Designing a nanobody against a RelE/StbE family toxin

The nanobody covers a set of strands and nearby loops on its target, a bacterial mRNA interferase toxin of the RelE/StbE family. This surface has a hydrophobic center and a polar, often positively charged rim.

Target: MTPYRLKIHKHVKKFLLSLSPEWRNRFYDKLEILRQNPRDSKQLDIKPMQGAGDAIYRLRIGQYRLIYQVVDQELVIFLMTAGSRGDVYK

Starting nanobody: EVQLVESGGGLVQAGGSLRLSCAASGFTVRNSIMGWYRQAPGKQRVVVASILPGDFKFYPDSVKGRFTISRDNAKNTVYLQMNSLKPEDTAVYYCAKIDPGSPEKVHWGQGTQVTVSS

Co-folded model of the target and the binder:
Amino acid sequence: MTPYRLKIHKHVKKFLLSLSPEWRNRFYDKLEILRQNPRDSKQLDIKPMQGAGDAIYRLRIGQYRLIYQVVDQELVIFLMTAGSRGDVYK
Amino acid sequence: EVQLVESGGGLVQAGGSLRLSCAASGFTVRNSIMGWYRQAPGKQRVVVASILPGDFKFYPDSVKGRFTISRDNAKNTVYLQMNSLKPEDTAVYYCAKIDPGSPEKVHWGQGTQVTVSS
């Protein structure tokens, strides 16, 4: 089974680099699970975004959220934005 | 209230071009995550272009180099320029606002039909 490739918006890369090493490692662990199955609701706190069918999801990791798109035909996950709960994503 | 109104669809020969427009109201496109998606009969709705604040653009490989998303902040409008169209591009095309707020949701337009004949 070929895992999905992550395409990461530069703002998400900056967000990840701004985290403590502990939080960054937690994100990497969750992203590896996501790559294996982008809809693994048993191992990940994910929801389809309201109105998005099965194409766009929110992943929650502790106090943080990540919005991503799934492009099944190309086995790609596009990480669009991330930030704290209660904050506006940028 | 968020409203998105697509226009510019139609029938076009393979190799041709179309420009889709998405007029937005109730928010500013400048500061929003916007996208174009398409849905062919019997298939799931899939992304063909996204534009994020700061004009970062994403395209899947199947349309990269042929499709261009853009926005005109003064007109509060998002565009999809589609060149070198192929029959497999035939679908209903939807404009979307991806709202990462609370609740996280996607606002859709009603869609515009694009038909590419060989």

All structures and binding outcomes here are computed rather than measured. The target's center includes Met49, Ile56, Phe78 and Met80, and its rim includes Lys7, Arg58 and Arg65. Every swap is made in the binder, and each variant is built on and compared with the current lead, initially the starting nanobody.

Q: Pro100 rests against target Tyr89, and Lys105 against target Gln50. What follows from Pro100 to Leu with Lys105 to Phe?

A: Predicted binding is much weaker, so the lead stays. No reliable binding arrangement emerges, leaving no contacts to show which swap is responsible.

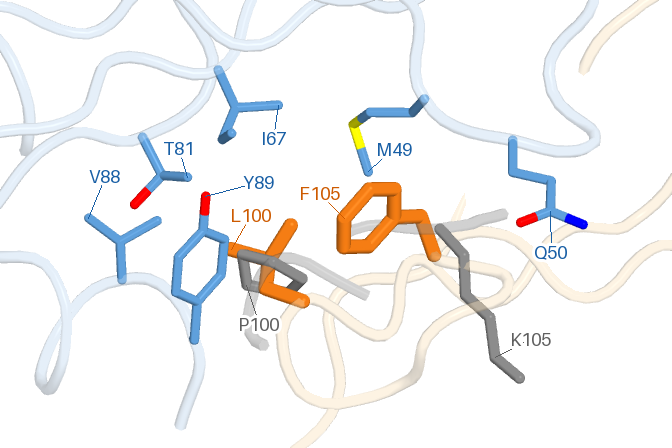
Pro100 to Leu and Lys105 to Phe near target Gln50 and Tyr89, with old side chains gray, new ones orange and target residues blue. Dashes in these pictures mark polar contacts in a single prediction; a bond that most other predictions lack is treated as absent in the text.

Q: Leu52 touches target His9, Phe78 and Met80. Glu104 touches target Met49 and Arg58, salt-bridges to Arg65 and pairs backbones with Gln50. What about Leu52 to Val with Glu104 to Asp?

A: The pair is predicted to be harmless, and the lead is unchanged. Val52 only grazes the target, while Asp104 keeps the backbone bond and salt-bridges to both arginines. Gains may offset losses.

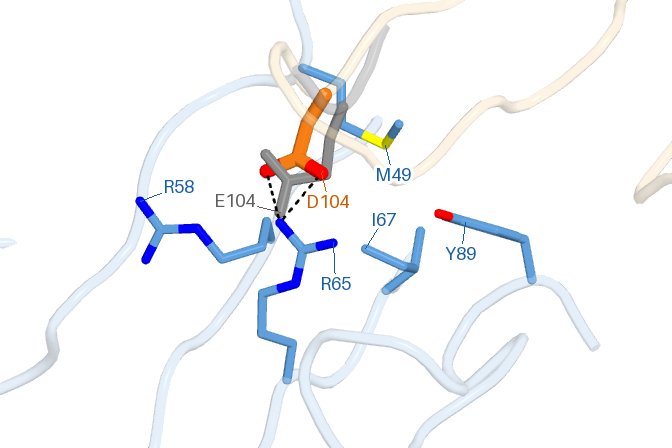
Glu104 to Asp beside target Met49, Arg58 and Arg65.

Q: Tyr59 brushes target Lys7, and Gly101 brushes target Arg65. How do Tyr59 to Trp and Gly101 to Asn fare?

A: Predicted binding is about the same, and neither is kept. Trp59 finds no lasting contact, while Asn101 hydrogen-bonds to target Arg65 and the Gly86 backbone. Binder Ser50 loses its bond to target Gln69. Extra polar contacts may gain little because they replace bonds to water.

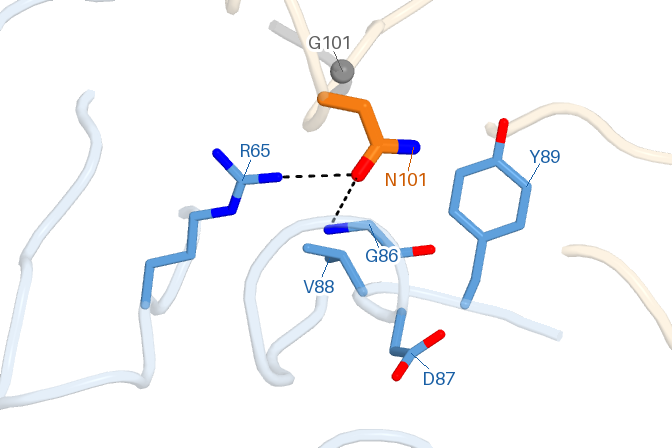
Gly101 to Asn near target Arg65 and Gly86.

Q: Phe58 lies against target Lys7 and Phe78, and Glu104 pairs with target Arg65. What do Phe58 to Thr and Glu104 to Leu do?

A: They are computed to be strongly unfavorable and are dropped. The binder cannot be placed with confidence, plausibly because it loses both an aromatic contact and a complementary charge.

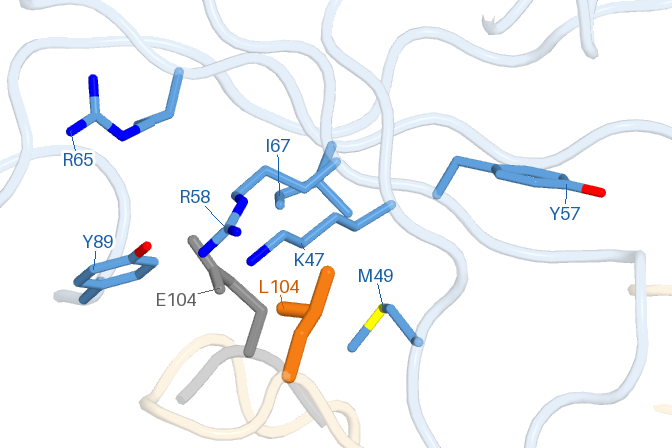
Glu104 to Leu near target Met49, Arg58 and Arg65.

Q: Ser50 hydrogen-bonds to target Gln69, and Leu52 meets target His9, Phe78 and Met80. What about Ser50 to Gly with Leu52 to Thr?

A: This variant is expected to be a weaker binder and is set aside. It sits differently on the target, with Gly50 making no stable contact and Thr52 retaining only Met80. Reduced hydrophobic coverage may contribute.

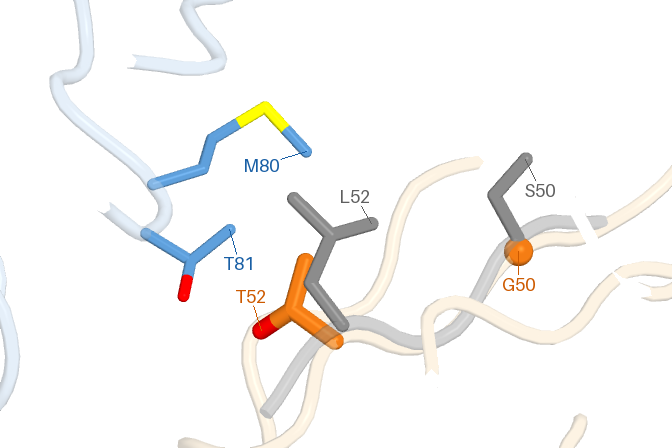
Leu52 to Thr and Ser50 to Gly near target Met80 and Thr81, with the old binder overlaid on the new pose.

Q: Phe58 contacts target Lys7 and Phe78, and Lys105 contacts target Gln50. What happens with Phe58 to Asn and Lys105 to Gly?

A: They are predicted to diminish binding sharply, and the lead stands. No dependable complex emerges. Losing the ring or loosening the CDR3 loop with glycine could each be costly.

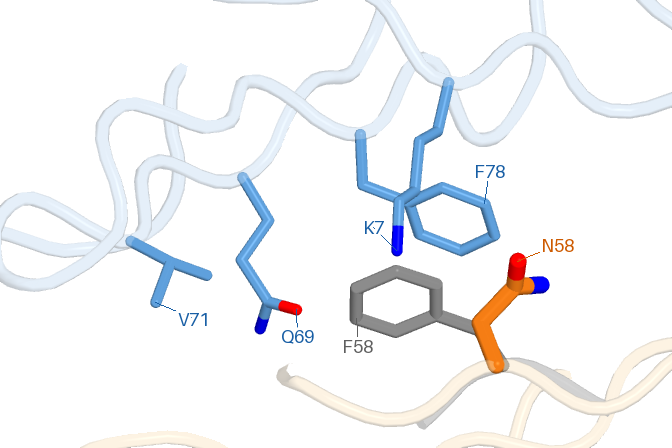
Phe58 to Asn near target Lys7 and Phe78.

Q: At those same contacts, how do Phe58 to Ile and Lys105 to Leu fare?

A: Predicted binding is far weaker, and both are discarded. The binder's placement is again uncertain. Hydrophobicity alone may not replace a flat ring, though the lysine swap could also be responsible.

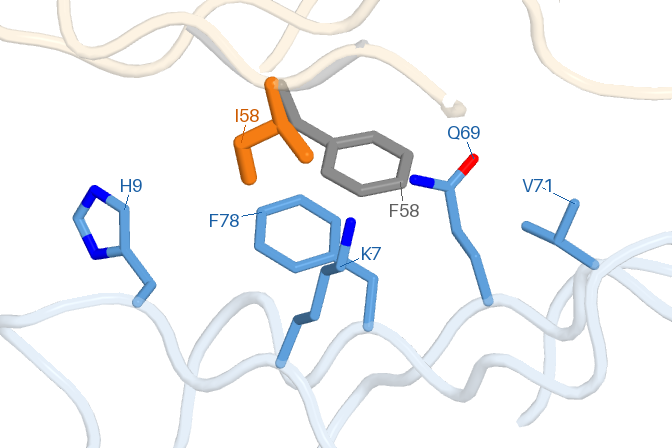
Phe58 to Ile near target Lys7 and Phe78, with the variant overlaid on the earlier design's pose.

Q: Ser50 bonds to target Gln69, and Pro100 leans on target Tyr89. What follows from Ser50 to Thr with Pro100 to Tyr?

A: The pair is computed to be about neutral and is not adopted. Thr50 preserves the hydroxyl and its bond. Tyr100 contacts target Ile67 and Thr81, and its backbone bonds to Arg65. Losses elsewhere, including binder Asp61's salt bridge to target Lys7, may cancel any gain.

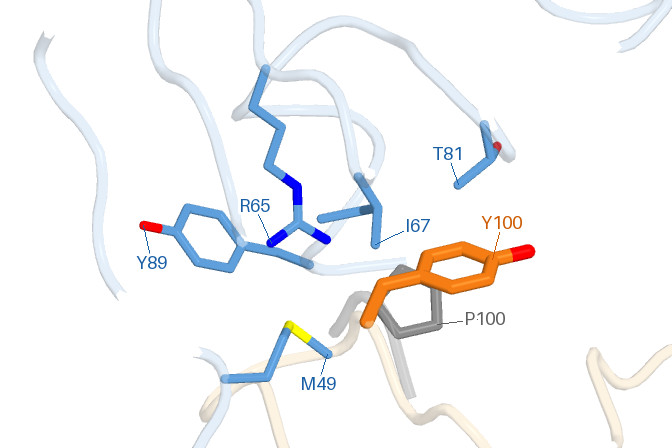
Pro100 to Tyr among target Arg65, Ile67, Thr81 and Tyr89.

Q: Phe58 meets target Lys7 and Phe78, while Glu104 meets target Met49, Gln50, Arg58 and Arg65. What about Phe58 to Asp with Glu104 to Asp?

A: This is predicted to be very harmful, so the lead remains. No trustworthy pose results. Since Asp104 is tolerated alongside Val52, the likelier cause is replacing Phe58 with a small charged group beside a hydrophobic surface.

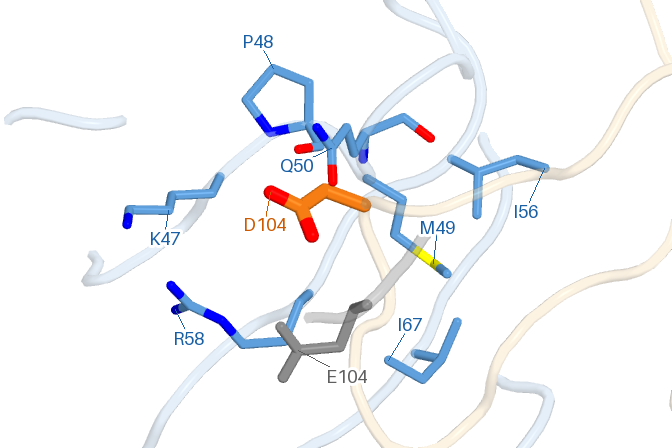
Glu104 to Asp near target Met49, Gln50 and Arg58, with the variant overlaid on the earlier design's pose.

Q: Phe56 rests on target His9, and Ser102 grazes target Arg65. What do Phe56 to Glu and Ser102 to Ala do?

A: They are predicted to boost binding, and this variant becomes the current lead. Glu56 contacts target His9 and Lys10 and hydrogen-bonds to the Lys10 backbone. Ala102 has no lasting contact, and binder Ser50 loses its bond to target Gln69. An acid probably suits this basic edge, although neither swap is tested alone.

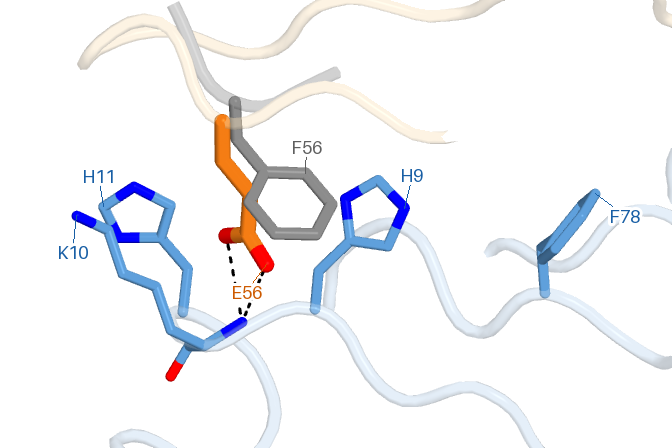
Phe56 to Glu beside target His9, Lys10 and His11.

Q: Ile98 sits against target Met49 and Met80. Glu104 touches target Met49 and Arg58 and pairs backbones with Gln50. How do Ile98 to Trp and Glu104 to Gln fare?

A: The variant is expected to be a much weaker binder and is dropped. It has no reliable placement. Tryptophan may crowd the center, while glutamine removes a negative charge near the target's arginines.

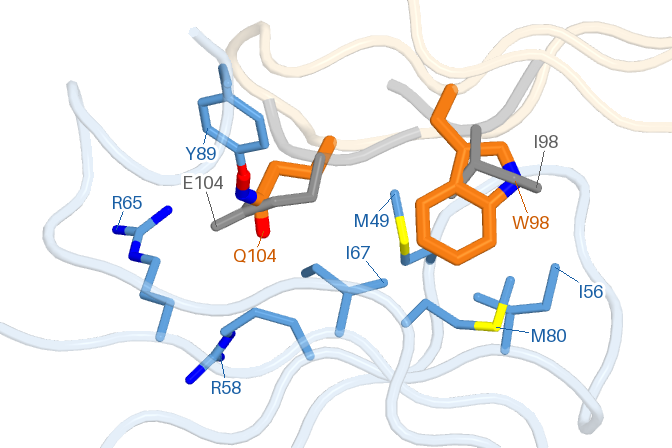
Ile98 to Trp and Glu104 to Gln near target Met49, Arg58 and Met80.

Q: In the current lead, Leu52 touches target His9, and Pro53 has no regular partner. What about Leu52 to Phe with Pro53 to Thr?

A: Predicted binding is stronger, and both swaps join the lead. Phe52 reaches target His9 and Met80, Thr53 brushes target Lys90, and binder Ser50 regains its bond to target Gln69. The ring may fill this space better, though removing proline could also let the loop adjust.

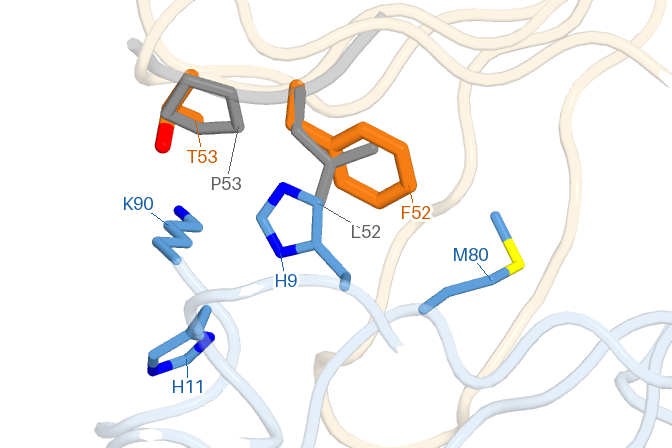
Leu52 to Phe and Pro53 to Thr near target His9, Met80 and Lys90.

Q: Ser50 bonds to target Gln69, and Phe52 covers target His9 and Met80. What happens with Ser50 to His and Phe52 to Arg?

A: The pair is computed to be highly unfavorable and is not kept. No convincing complex forms. Histidine may be too bulky here, and arginine brings charge to a largely hydrophobic patch.

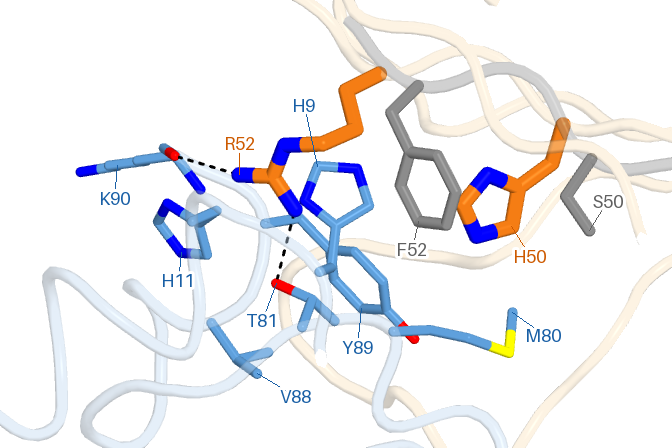
Ser50 to His and Phe52 to Arg near target His9, Met80 and Thr81.

Q: Ile98 contacts target Met49 and Met80. Val106 contacts target Met49 and Ala52 and pairs backbones with Gln50. What follows from Ile98 to Val with Val106 to Gln?

A: These swaps are predicted to diminish binding greatly, and the lead holds. The pose is too uncertain to read. Shortening one side chain and making the other polar may undo the hydrophobic packing around target Met49.

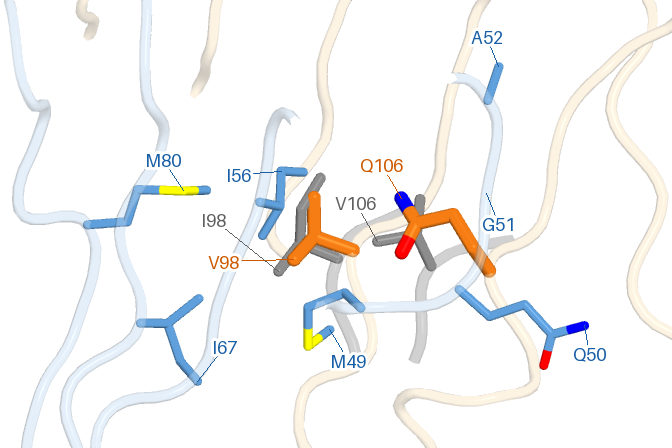
Ile98 to Val and Val106 to Gln near target Met49, Ala52 and Met80.

Q: Phe52 meets target His9 and Met80, and Pro100 meets target Tyr89. What do Phe52 to Glu and Pro100 to Leu do?

A: Predicted binding is weaker, so neither is retained. Glu52 touches target His9 and His11 and bonds to Thr81, but leaves Met80. Leu100 touches target Ile67 and Val88, and its backbone bonds to Arg65. The binder's framework bonds rearrange, with Tyr37 and Ser50 losing theirs to target Gln69. The new contacts apparently fail to repay the losses.

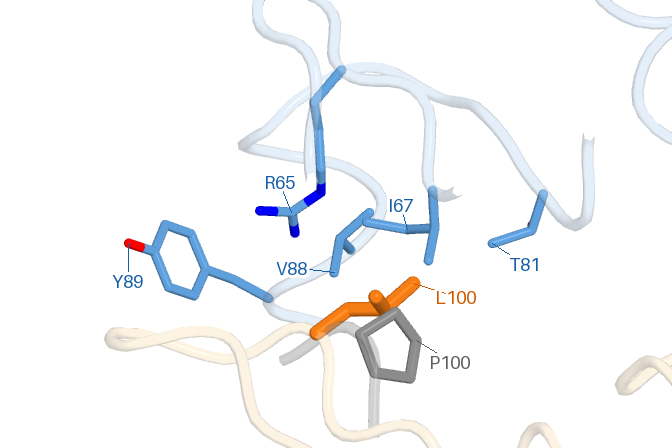
Pro100 to Leu near target Arg65, Ile67, Val88 and Tyr89.

Q: Ile33 lies against target Thr81, and Pro100 against target Tyr89. How do Ile33 to Val and Pro100 to Gly fare?

A: They are predicted to be very harmful and are discarded. Val33 now contacts target Tyr89, which Gly100 scarcely reaches, and the framework bonds rearrange as in the previous variant. Smaller side chains and a more flexible loop may leave this region poorly supported.

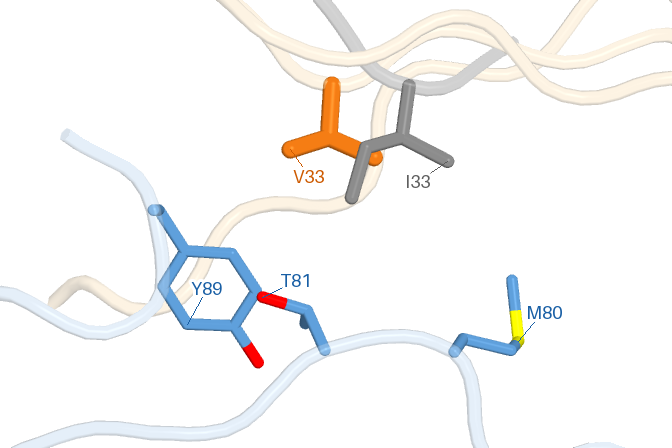
Ile33 to Val near target Met80, Thr81 and Tyr89.

Q: Arg30 has no consistent target contact, and Pro103 skims target Gln50. What about Arg30 to Ser with Pro103 to Gly?

A: The pair is computed to be favorable, and this variant becomes the current lead. Ser30 also lacks a steady partner, Gly103 still skims Gln50, and binder Ile98 loses its contact with target Met49. The contacts do not explain the gain.

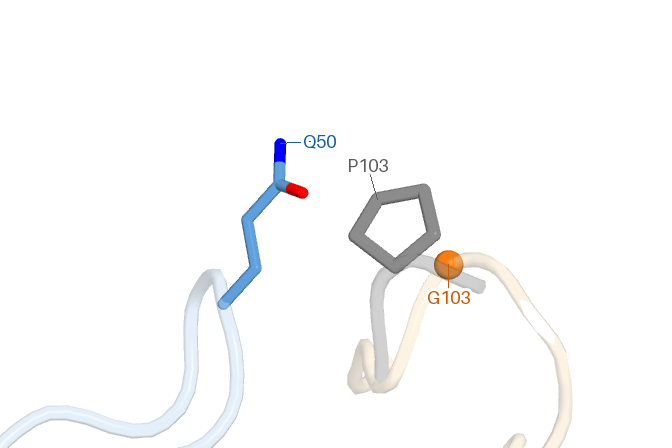
Pro103 to Gly beside target Gln50.

This lead is the best design overall and is expected to be a much stronger binder than the start. It carries Arg30 to Ser, Leu52 to Phe, Pro53 to Thr, Phe56 to Glu, Ser102 to Ala and Pro103 to Gly.

Final nanobody: EVQLVESGGGLVQAGGSLRLSCAASGFTVSNSIMGWYRQAPGKQRVVVASIFTGDEKFYPDSVKGRFTISRDNAKNTVYLQMNSLKPEDTAVYYCAKIDPGAGEKVHWGQGTQVTVSS

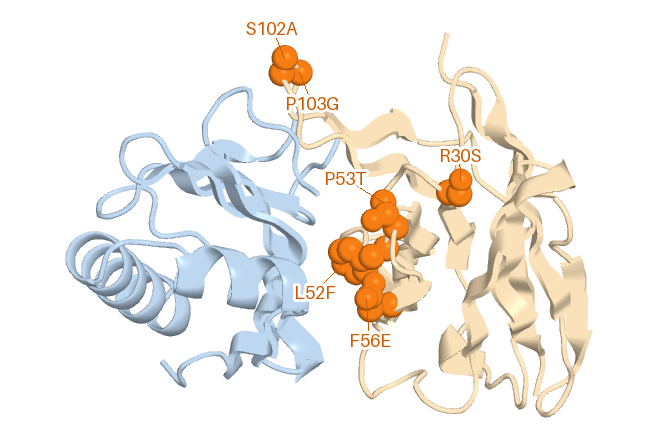
The whole final complex, with the target pale blue, the binder pale orange and side chains that differ from the start as orange spheres.

Because the swaps come in pairs, preferences at single positions are inferences. The predictions favor hydrophobic coverage of the target's center: binder Phe52 over target His9, Phe78 and Met80, binder Phe58 on target Phe78, and the aliphatic binder residues Ile98 and Val106 across target Ile56, Met80, Met49 and Ala52. At the basic rim they favor acids, with binder Glu56 salt-bridging to target Lys10 and Glu, or perhaps Asp, at binder position 104 near target Arg58.

They also favor keeping binder Ile33 and Pro100 near target Thr81, although Tyr100 appears tolerated, and keeping binder Lys105, whose neighbors pair backbones with target Gln50. A small hydroxyl side chain suits binder position 50, which joins Tyr37 in bonding to target Gln69, though its bond is dispensable in some variants. The changes to avoid, by these predictions, are removing the ring at binder position 58, putting polar or charged groups at 52 or 106, resizing 98 and neutralizing 104.